Antibody substitutions against a DUF59 domain

The target is a DUF59 domain-containing protein from Chloroflexota, possibly one domain of a longer chain.

Target sequence: MDNKDAIIEAINNVEHPAIAASLVDLGMVRDVEYQPEDQSVTLTLVLPFANILEHVRDYMVNSLYLAIQGAGGELVSVSLAQMTDEERQVFLQMEQENWRQ

Starting antibody Fv: VH: EVQLQESGPSLVKPSQTLSLTCSVTGDLLKSGFWSWIRKFPGNKLEYMGYISVNGSTYYHPSLKSRISITRDTSKNQYYLQLNSVTTEDTATYYCASLLLAVWGAGTTVTVSS VL: DIVLTQSPATLSVTPGDSVSLSCRASQSVDELLHWYQQKSHESPRLLIKYASFRISGIPSRFSGSGSGTDFTLSINSVETEDFGMYFCQQFYSDSITFGGGTKLEIK

The predicted pose of the binder on its target:
Amino acid sequence: MDNKDAIIEAINNVEHPAIAASLVDLGMVRDVEYQPEDQSVTLTLVLPFANILEHVRDYMVNSLYLAIQGAGGELVSVSLAQMTDEERQVFLQMEQENWRQ
Amino acid sequence: EVQLQESGPSLVKPSQTLSLTCSVTGDLLKSGFWSWIRKFPGNKLEYMGYISVNGSTYYHPSLKSRISITRDTSKNQYYLQLNSVTTEDTATYYCASLLLAVWGAGTTVTVSS
Amino acid sequence: DIVLTQSPATLSVTPGDSVSLSCRASQSVDELLHWYQQKSHESPRLLIKYASFRISGIPSRFSGSGSGTDFTLSINSVETEDFGMYFCQQFYSDSITFGGGTKLEIK
């Protein structure tokens, strides 16, 4: 029995540090790959802007790492991508509706 | 509704340490990044730094040798310490969320003999 | 440090006038620039995020434009409640800085 379902659930529960929403719901995580042989995980972190504040980006990567580790996996690679204009508009609407205020 | 409130002394003597408290209500300090900003006489703003959920800090390079930002999650408070103050540190000090959408009311600190 | 230069320092207008406030960055900050309003005895209020996206609840007479190094906040038909200070702020990469501010005052 592999741990894939537990790892996916853990990823789904990771929240943005400044927005009251999960990274997945914000459209910020895709291309999750799990290797059952060594429980390694790779994924893509999708950013609304390429040069967002580095400490916020690094926090999100670390949050994903800790969540995956707690579920029995090991995050070994994170690719970065930029949202399309359409994805960004959805993100900005969700950001506006879910600010931590 | 998240609310932030600064507290601390209004007068500090040169060479002393300025210590301020930010009390957070309506959200948990452990969920986010929490900032200190100051506004000088003449209406100039300076971003001083933040503390993250895991206790990591960022400090503006001009303040790095004198500033410390810490927290107490059990009290839902975070703190500013600024060492070796001079009259140039006279300002209104604000706590705020990292993206600066929520600000405290501000507290004015005068550094004077 | 990325320096943000706001101009003019003071802008005196009559209610009903339309105005533009400038913010210029010492290097490109892409679209990573916010605009704030601060009225007397109040904390700053976020108006525009990411150069051009108006915050919910901000009147439509406020708009932002620009990218890279040149940014503009426009106020069509200034109202009496709009007088106060306006600041730009960037958060490009590993830096957070504010502009020097523009005071919008009644003529």

The site combines loops (Pro17, Ala18, Phe49 and Asn51 to Leu53), a helix bearing Glu54, His55, Val56 and Tyr59, another bearing Gln89, Leu92, Glu95 and Gln96, and the tail from Trp99 to Gln101. Numbering is sequential along each chain, and antibody residues are labelled heavy or light. All structures and outcomes here are computed, not measured.

1. The first candidate combines heavy F33L, light Y50L and light I96R. Heavy Phe33 rests on target Pro17 and Tyr59, and light Ile96 on Leu53. Light Tyr50 touches Phe49, Leu92 and Glu95, hydrogen bonding to the last. Predicted binding is greatly reduced, and no reliable pose emerges. Losing aromatic surface or placing a charge beside Leu53 could be responsible.

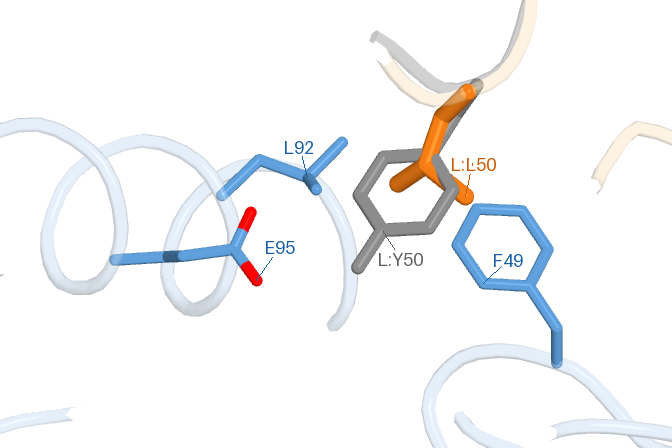
Light Y50L, overlaid on the earlier pose near target Phe49, Leu92 and Glu95, with the old side chain gray, the new one orange and target residues blue. Dashes in these pictures mark polar contacts in a single prediction; a bond that most other predictions lack is treated as absent in the text.

2. Heavy V102I enlarges a valine that touches target Gln101. Predicted binding is essentially unchanged, and the starting antibody remains the working design. The isoleucine meets Trp99 and Arg100 instead, apparently an even trade.

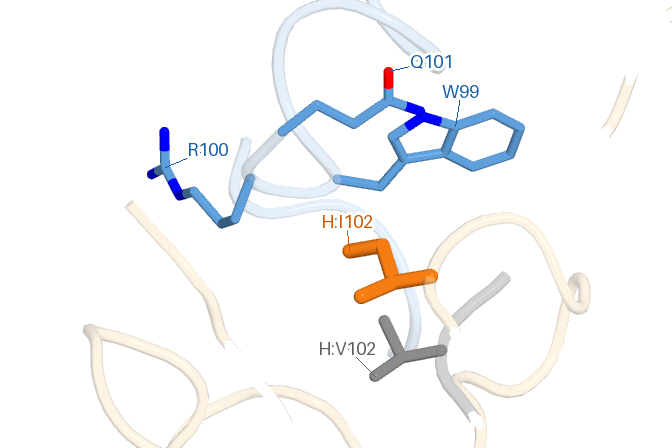
Heavy V102I with target Trp99, Arg100 and Gln101.

3. Heavy L29I, S31H and V53P come together. Leu29 has no steady contact, Ser31 grazes target Pro17 and Arg100, and Val53 lies against Tyr59. The combination is computed to be favorable and becomes the working design. Each new residue repeats its predecessor's contacts, while heavy Val2 loses a backbone hydrogen bond to Gln101. The contacts do not explain the gain, and no single substitution can be credited.

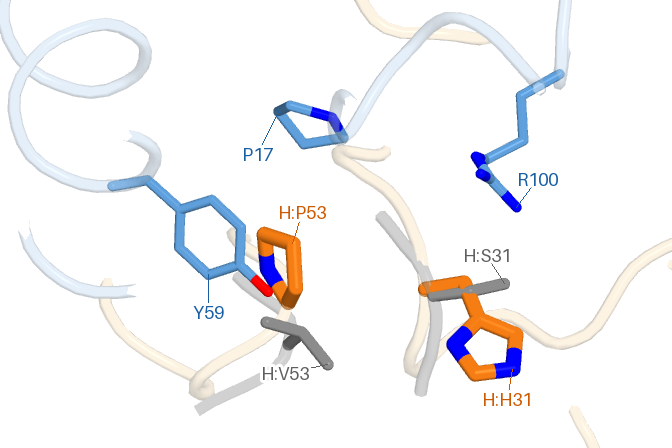
Heavy V53P and S31H with target Pro17, Tyr59 and Arg100.

4. Heavy L98G removes a CDR-H3 side chain that touches target Leu53. The modelled interaction gets weaker. Glycine makes no lasting contact, so it probably gives up hydrophobic burial and may also loosen the loop.

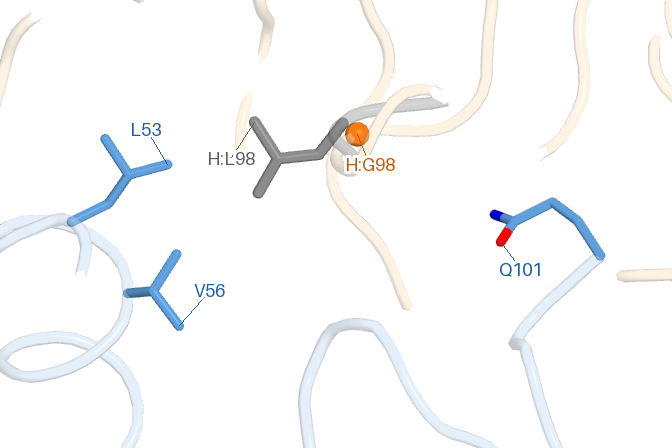
Heavy L98G with target Leu53, Val56 and Gln101.

5. Light Y92Q replaces a ring lying against target Asn51. This is predicted to be harmful. Glutamine still reaches Asn51, and light Asp94 gains a hydrogen bond to the His55 backbone, but a flexible amide may offer a poorer surface than the broad ring.

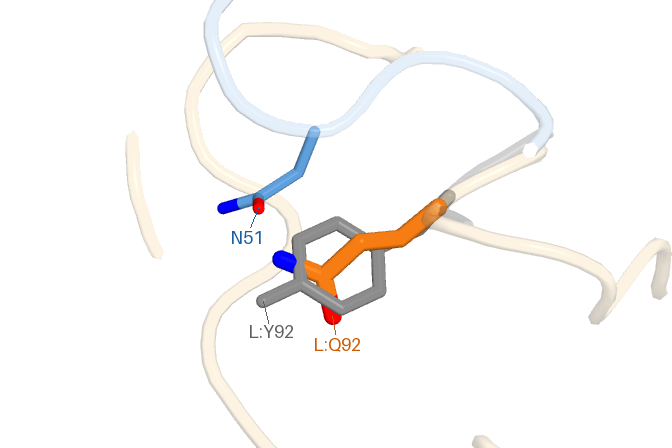
Light Y92Q with target Asn51.

6. Light F91A shrinks a CDR-L3 residue that touches target Leu53. Predicted binding is improved, and the substitution joins the working design. Alanine keeps the contact. Heavy Leu99 and Leu100 gain backbone hydrogen bonds to target Trp99 and Gln101 respectively, and light Ile55 now meets Trp99. Heavy Leu98 loses Leu53, and heavy Tyr50 loses its hydrogen bond to His55. Removing the ring seems to let the interface resettle, with CDR-H3 better placed against the tail.

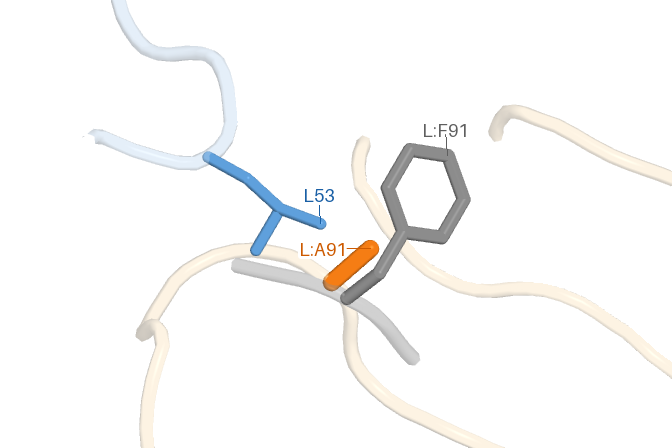
Light F91A with target Leu53.

7. This candidate carries heavy L99F, light L32R and light F53L. Heavy Leu99 touches target Ala18 and Val56 besides bonding to Trp99. Light Leu32 contacts Phe49 and Asn51, and light Phe53 contacts Leu92 and Gln96. The set is computed to be strongly unfavorable, leaving no dependable model of the complex. Crowding near Ala18 or a charge against Phe49 is plausible, but the effects cannot be separated.

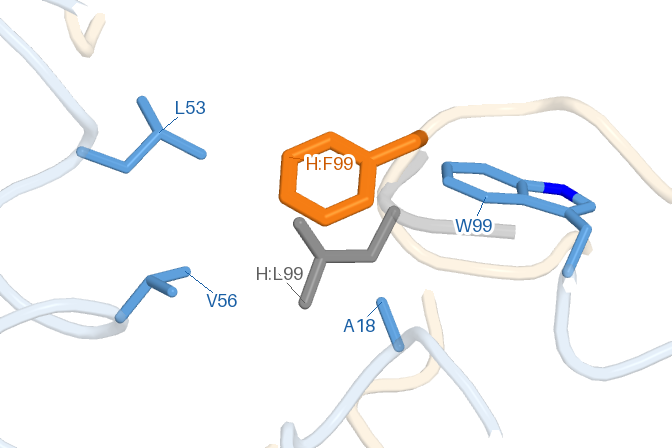
Heavy L99F with target Ala18, Leu53, Val56 and Trp99.

8. Light D30F, F53Y and S93G are tried together. Asp30 only brushes target Asn51, Phe53 sits against Leu92 and Gln96, and Ser93 brushes Leu53. The modelled interaction gets weaker. The tyrosine touches Phe49 and Leu92 and hydrogen bonds to Gln89, while the other new residues make only glancing contacts. An exposed phenylalanine or a more flexible CDR-L3 might outweigh the new bond.

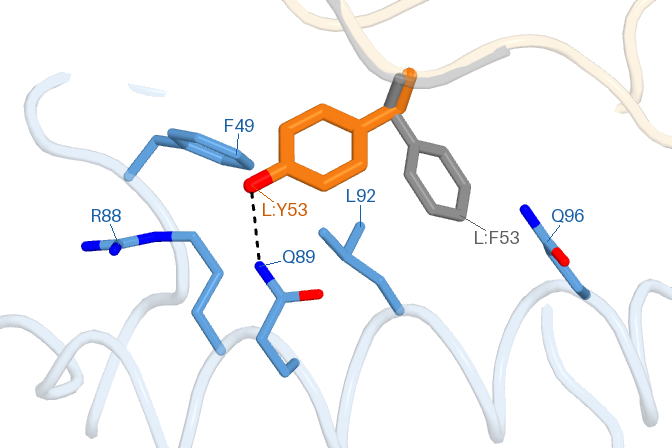
Light F53Y with target Phe49, Arg88, Gln89, Leu92 and Gln96.

9. Light I55F puts a ring where isoleucine meets target Trp99. Predicted binding is sharply reduced. Phenylalanine still touches Trp99, but the backbone hydrogen bond to that residue passes from heavy Leu99 to Leu100, which loses its hold on Arg100 and Gln101. The extra bulk probably pushes the tail out of register with CDR-H3.

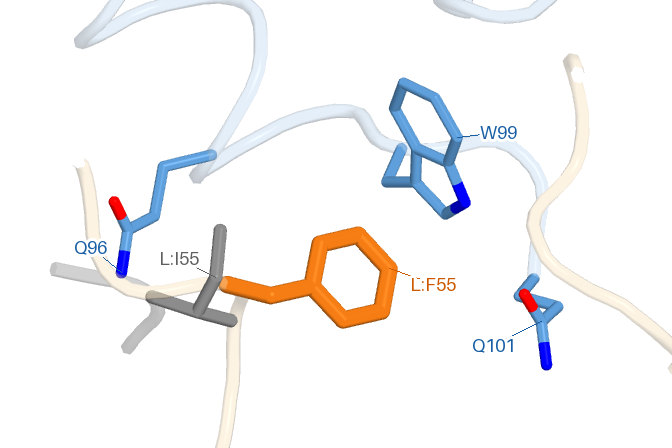
Light I55F with target Gln96, Trp99 and Gln101.

10. Light F53Y now appears alone, adding a hydroxyl to the ring beside target Leu92 and Gln96. It is predicted to be harmless but no help, and is not kept. Tyrosine retains only Leu92, without the Gln89 bond. This suggests that the loss in candidate 8 comes from its other substitutions or from the combination.

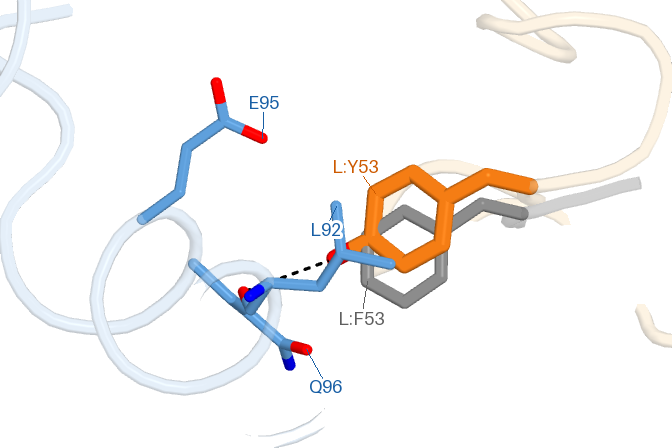
Light F53Y with target Leu92, Glu95 and Gln96.

11. Heavy L100Q alters a leucine that touches target Ala18 and Arg100 and forms a backbone hydrogen bond with Gln101. The modelled interaction gets much weaker. Glutamine moves against Trp99 and bonds to the Arg100 backbone, while heavy Leu99 and light Ile55 lose their links to Trp99. A polar side chain here appears to abandon Ala18 and disturb the tail's arrangement.

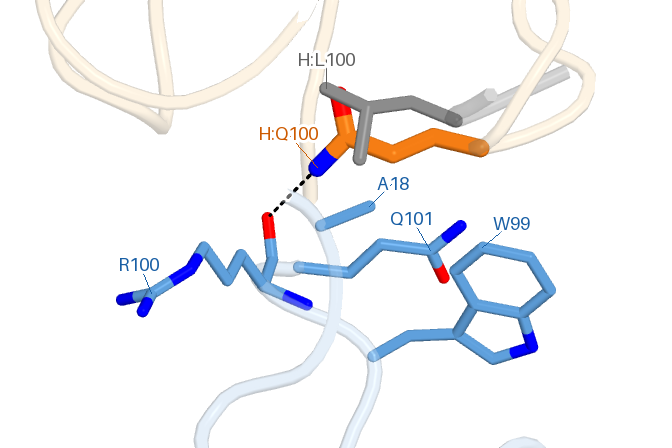
Heavy L100Q with target Ala18, Trp99, Arg100 and Gln101.

12. Light L32H changes the leucine against target Phe49 and Asn51. It is computed to be unfavorable. Histidine keeps both contacts, adds Ile52 and hydrogen bonds to the Asn51 backbone, although light Asp94 loses its bond to the His55 backbone. Burying a polar ring beside Phe49 may cost more than the new bond returns.

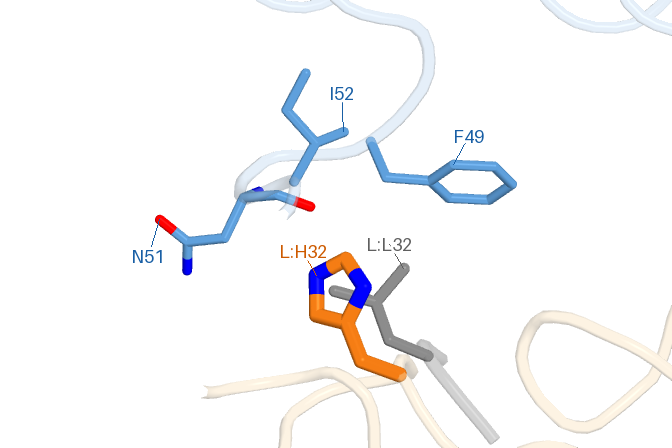
Light L32H with target Phe49, Asn51 and Ile52.

13. Heavy L99Y accompanies light Y50F and D94E. Heavy Leu99 engages target Ala18, Val56 and Trp99, and light Tyr50 covers Phe49 and Leu92. Light Asp94 hydrogen bonds to His55 and the Glu54 backbone, despite Glu54's like charge. Predicted binding is greatly reduced, with no trustworthy pose. As in candidate 7, a ring replaces heavy Leu99, which raises suspicion without proving it. Lengthening the acid could also break its bonds.

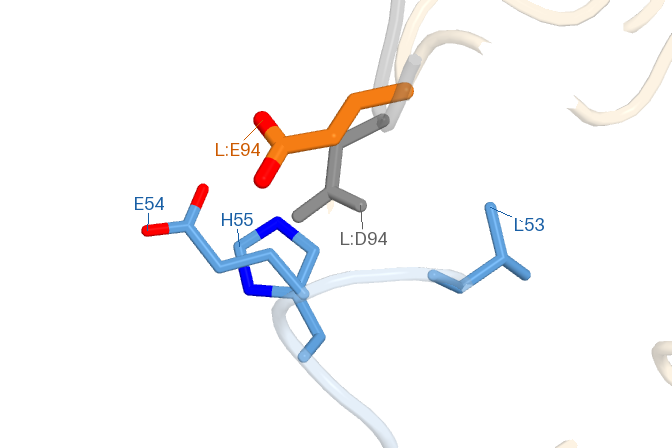
Light D94E with target Leu53, Glu54 and His55.

14. Light I55W places tryptophan where isoleucine contacts target Trp99. This is predicted to be very harmful. The new ring lies against Glu95 and Gln96 instead, and heavy Leu99 loses both Val56 and its backbone bond to Trp99. Together with I55F, this suggests too little room for an aromatic residue.

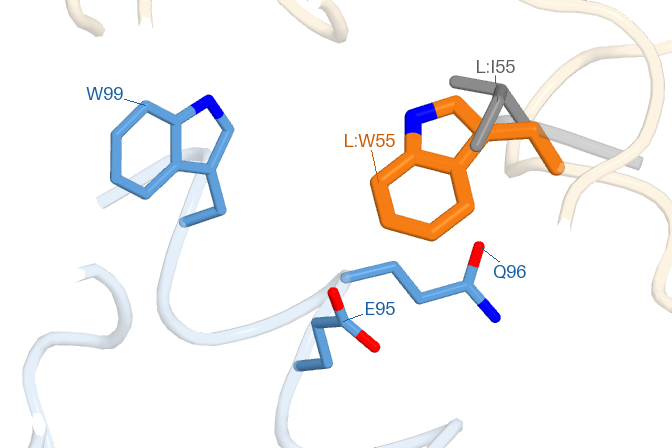
Light I55W with target Glu95, Gln96 and Trp99.

15. Heavy A101L enlarges an alanine resting on target Trp99. The modelled interaction gets weaker. Leucine finds no steady partner, and heavy Leu99 and Leu100 lose their backbone bonds to the tail. A methyl group probably permits a close approach that leucine blocks.

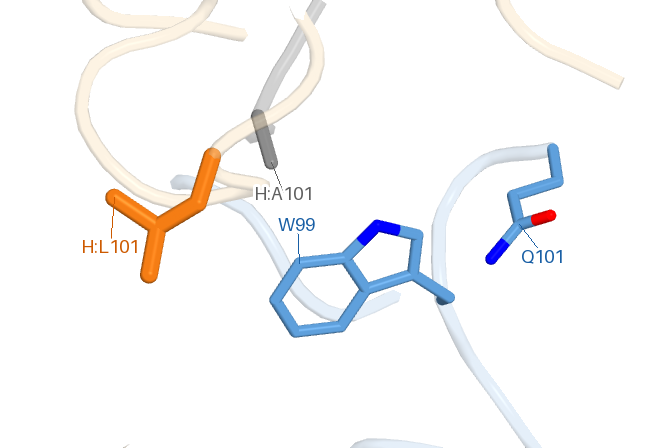
Heavy A101L with target Trp99 and Gln101.

16. Heavy Y50H joins light E31R and A91S, at positions touching target His55, Phe49 and Leu53 respectively. The candidate is computed to be unfavorable. These contacts all persist, but the arginine sits near target Arg88. Charge repulsion may contribute, as may the smaller ring at His55 or the hydroxyl beside Leu53.

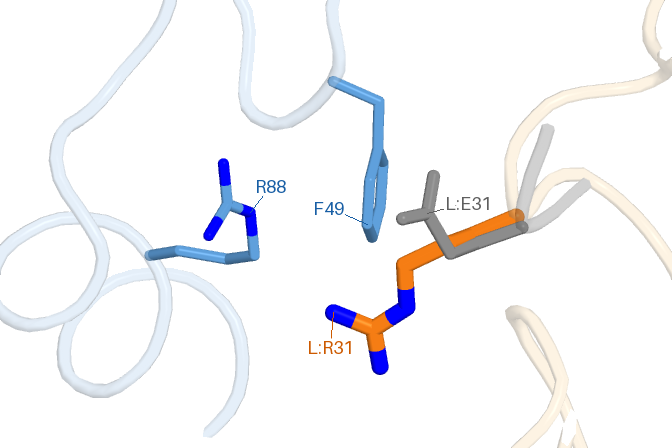
Light E31R with target Phe49 and Arg88.

17. Heavy G32T adds a side chain to a CDR-H1 position with no steady target contact. Predicted binding is improved, and the substitution is kept. Threonine hydrogen bonds to the backbone of target Pro17, which likely explains the gain. Replacing glycine may also steady the loop.

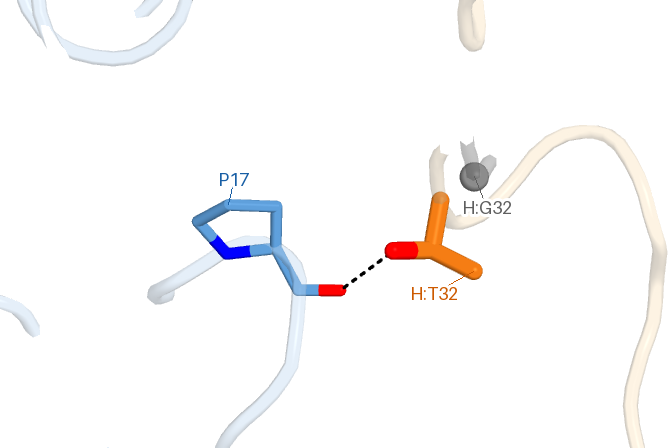
Heavy G32T with target Pro17.

Candidate 17 is the best design overall, carrying heavy L29I, S31H, G32T and V53P with light F91A. Its interface is confidently modelled, and its predicted binding is far better than the starting antibody's.

Final design: VH: EVQLQESGPSLVKPSQTLSLTCSVTGDLIKHTFWSWIRKFPGNKLEYMGYISPNGSTYYHPSLKSRISITRDTSKNQYYLQLNSVTTEDTATYYCASLLLAVWGAGTTVTVSS VL: DIVLTQSPATLSVTPGDSVSLSCRASQSVDELLHWYQQKSHESPRLLIKYASFRISGIPSRFSGSGSGTDFTLSINSVETEDFGMYFCQQAYSDSITFGGGTKLEIK

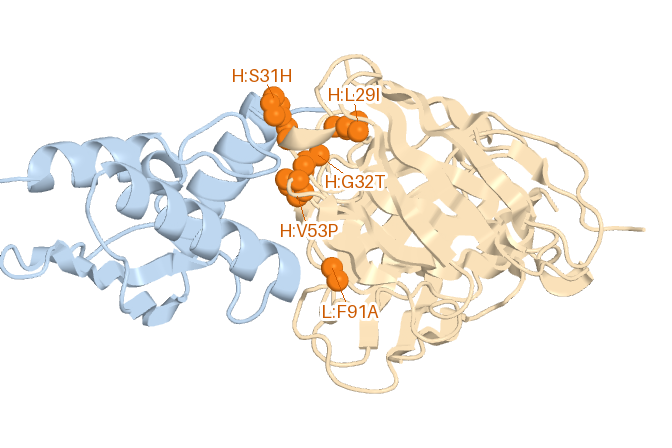
The final complex, with the target pale blue, the antibody pale orange and side chains that differ from the start as orange spheres.

The predictions favor a binder that holds the target's tail, Trp99 to Gln101, through backbone hydrogen bonds from heavy Leu99 and Leu100. That arrangement prefers a nonpolar side chain at heavy 100, a small one at heavy 101 and a compact aliphatic one at light 55. They also favor alanine over phenylalanine at light 91, beside target Leu53, and a short hydrogen-bonding residue at heavy 32, reaching the Pro17 backbone.

Around target Phe49 and Asn51, light Leu32 and Tyr92 fare better than the polar replacements tried, while light 53 accepts either phenylalanine or tyrosine against Leu92. The final model also retains heavy Phe33, Tyr50 and Pro53 across His55 and Tyr59, light Asp94 bonding to His55, and a salt bridge from light Lys49 to Glu95, though none is tested alone.

The predictions argue against added bulk near target Trp99, glutamine at heavy 100 and glycine at heavy 98. Rings at heavy 99 and arginines near Phe49 or Leu53 are also suspect, on the weaker evidence of combined substitutions. A new hydrogen bond appears to help most when it leaves the existing ones in place.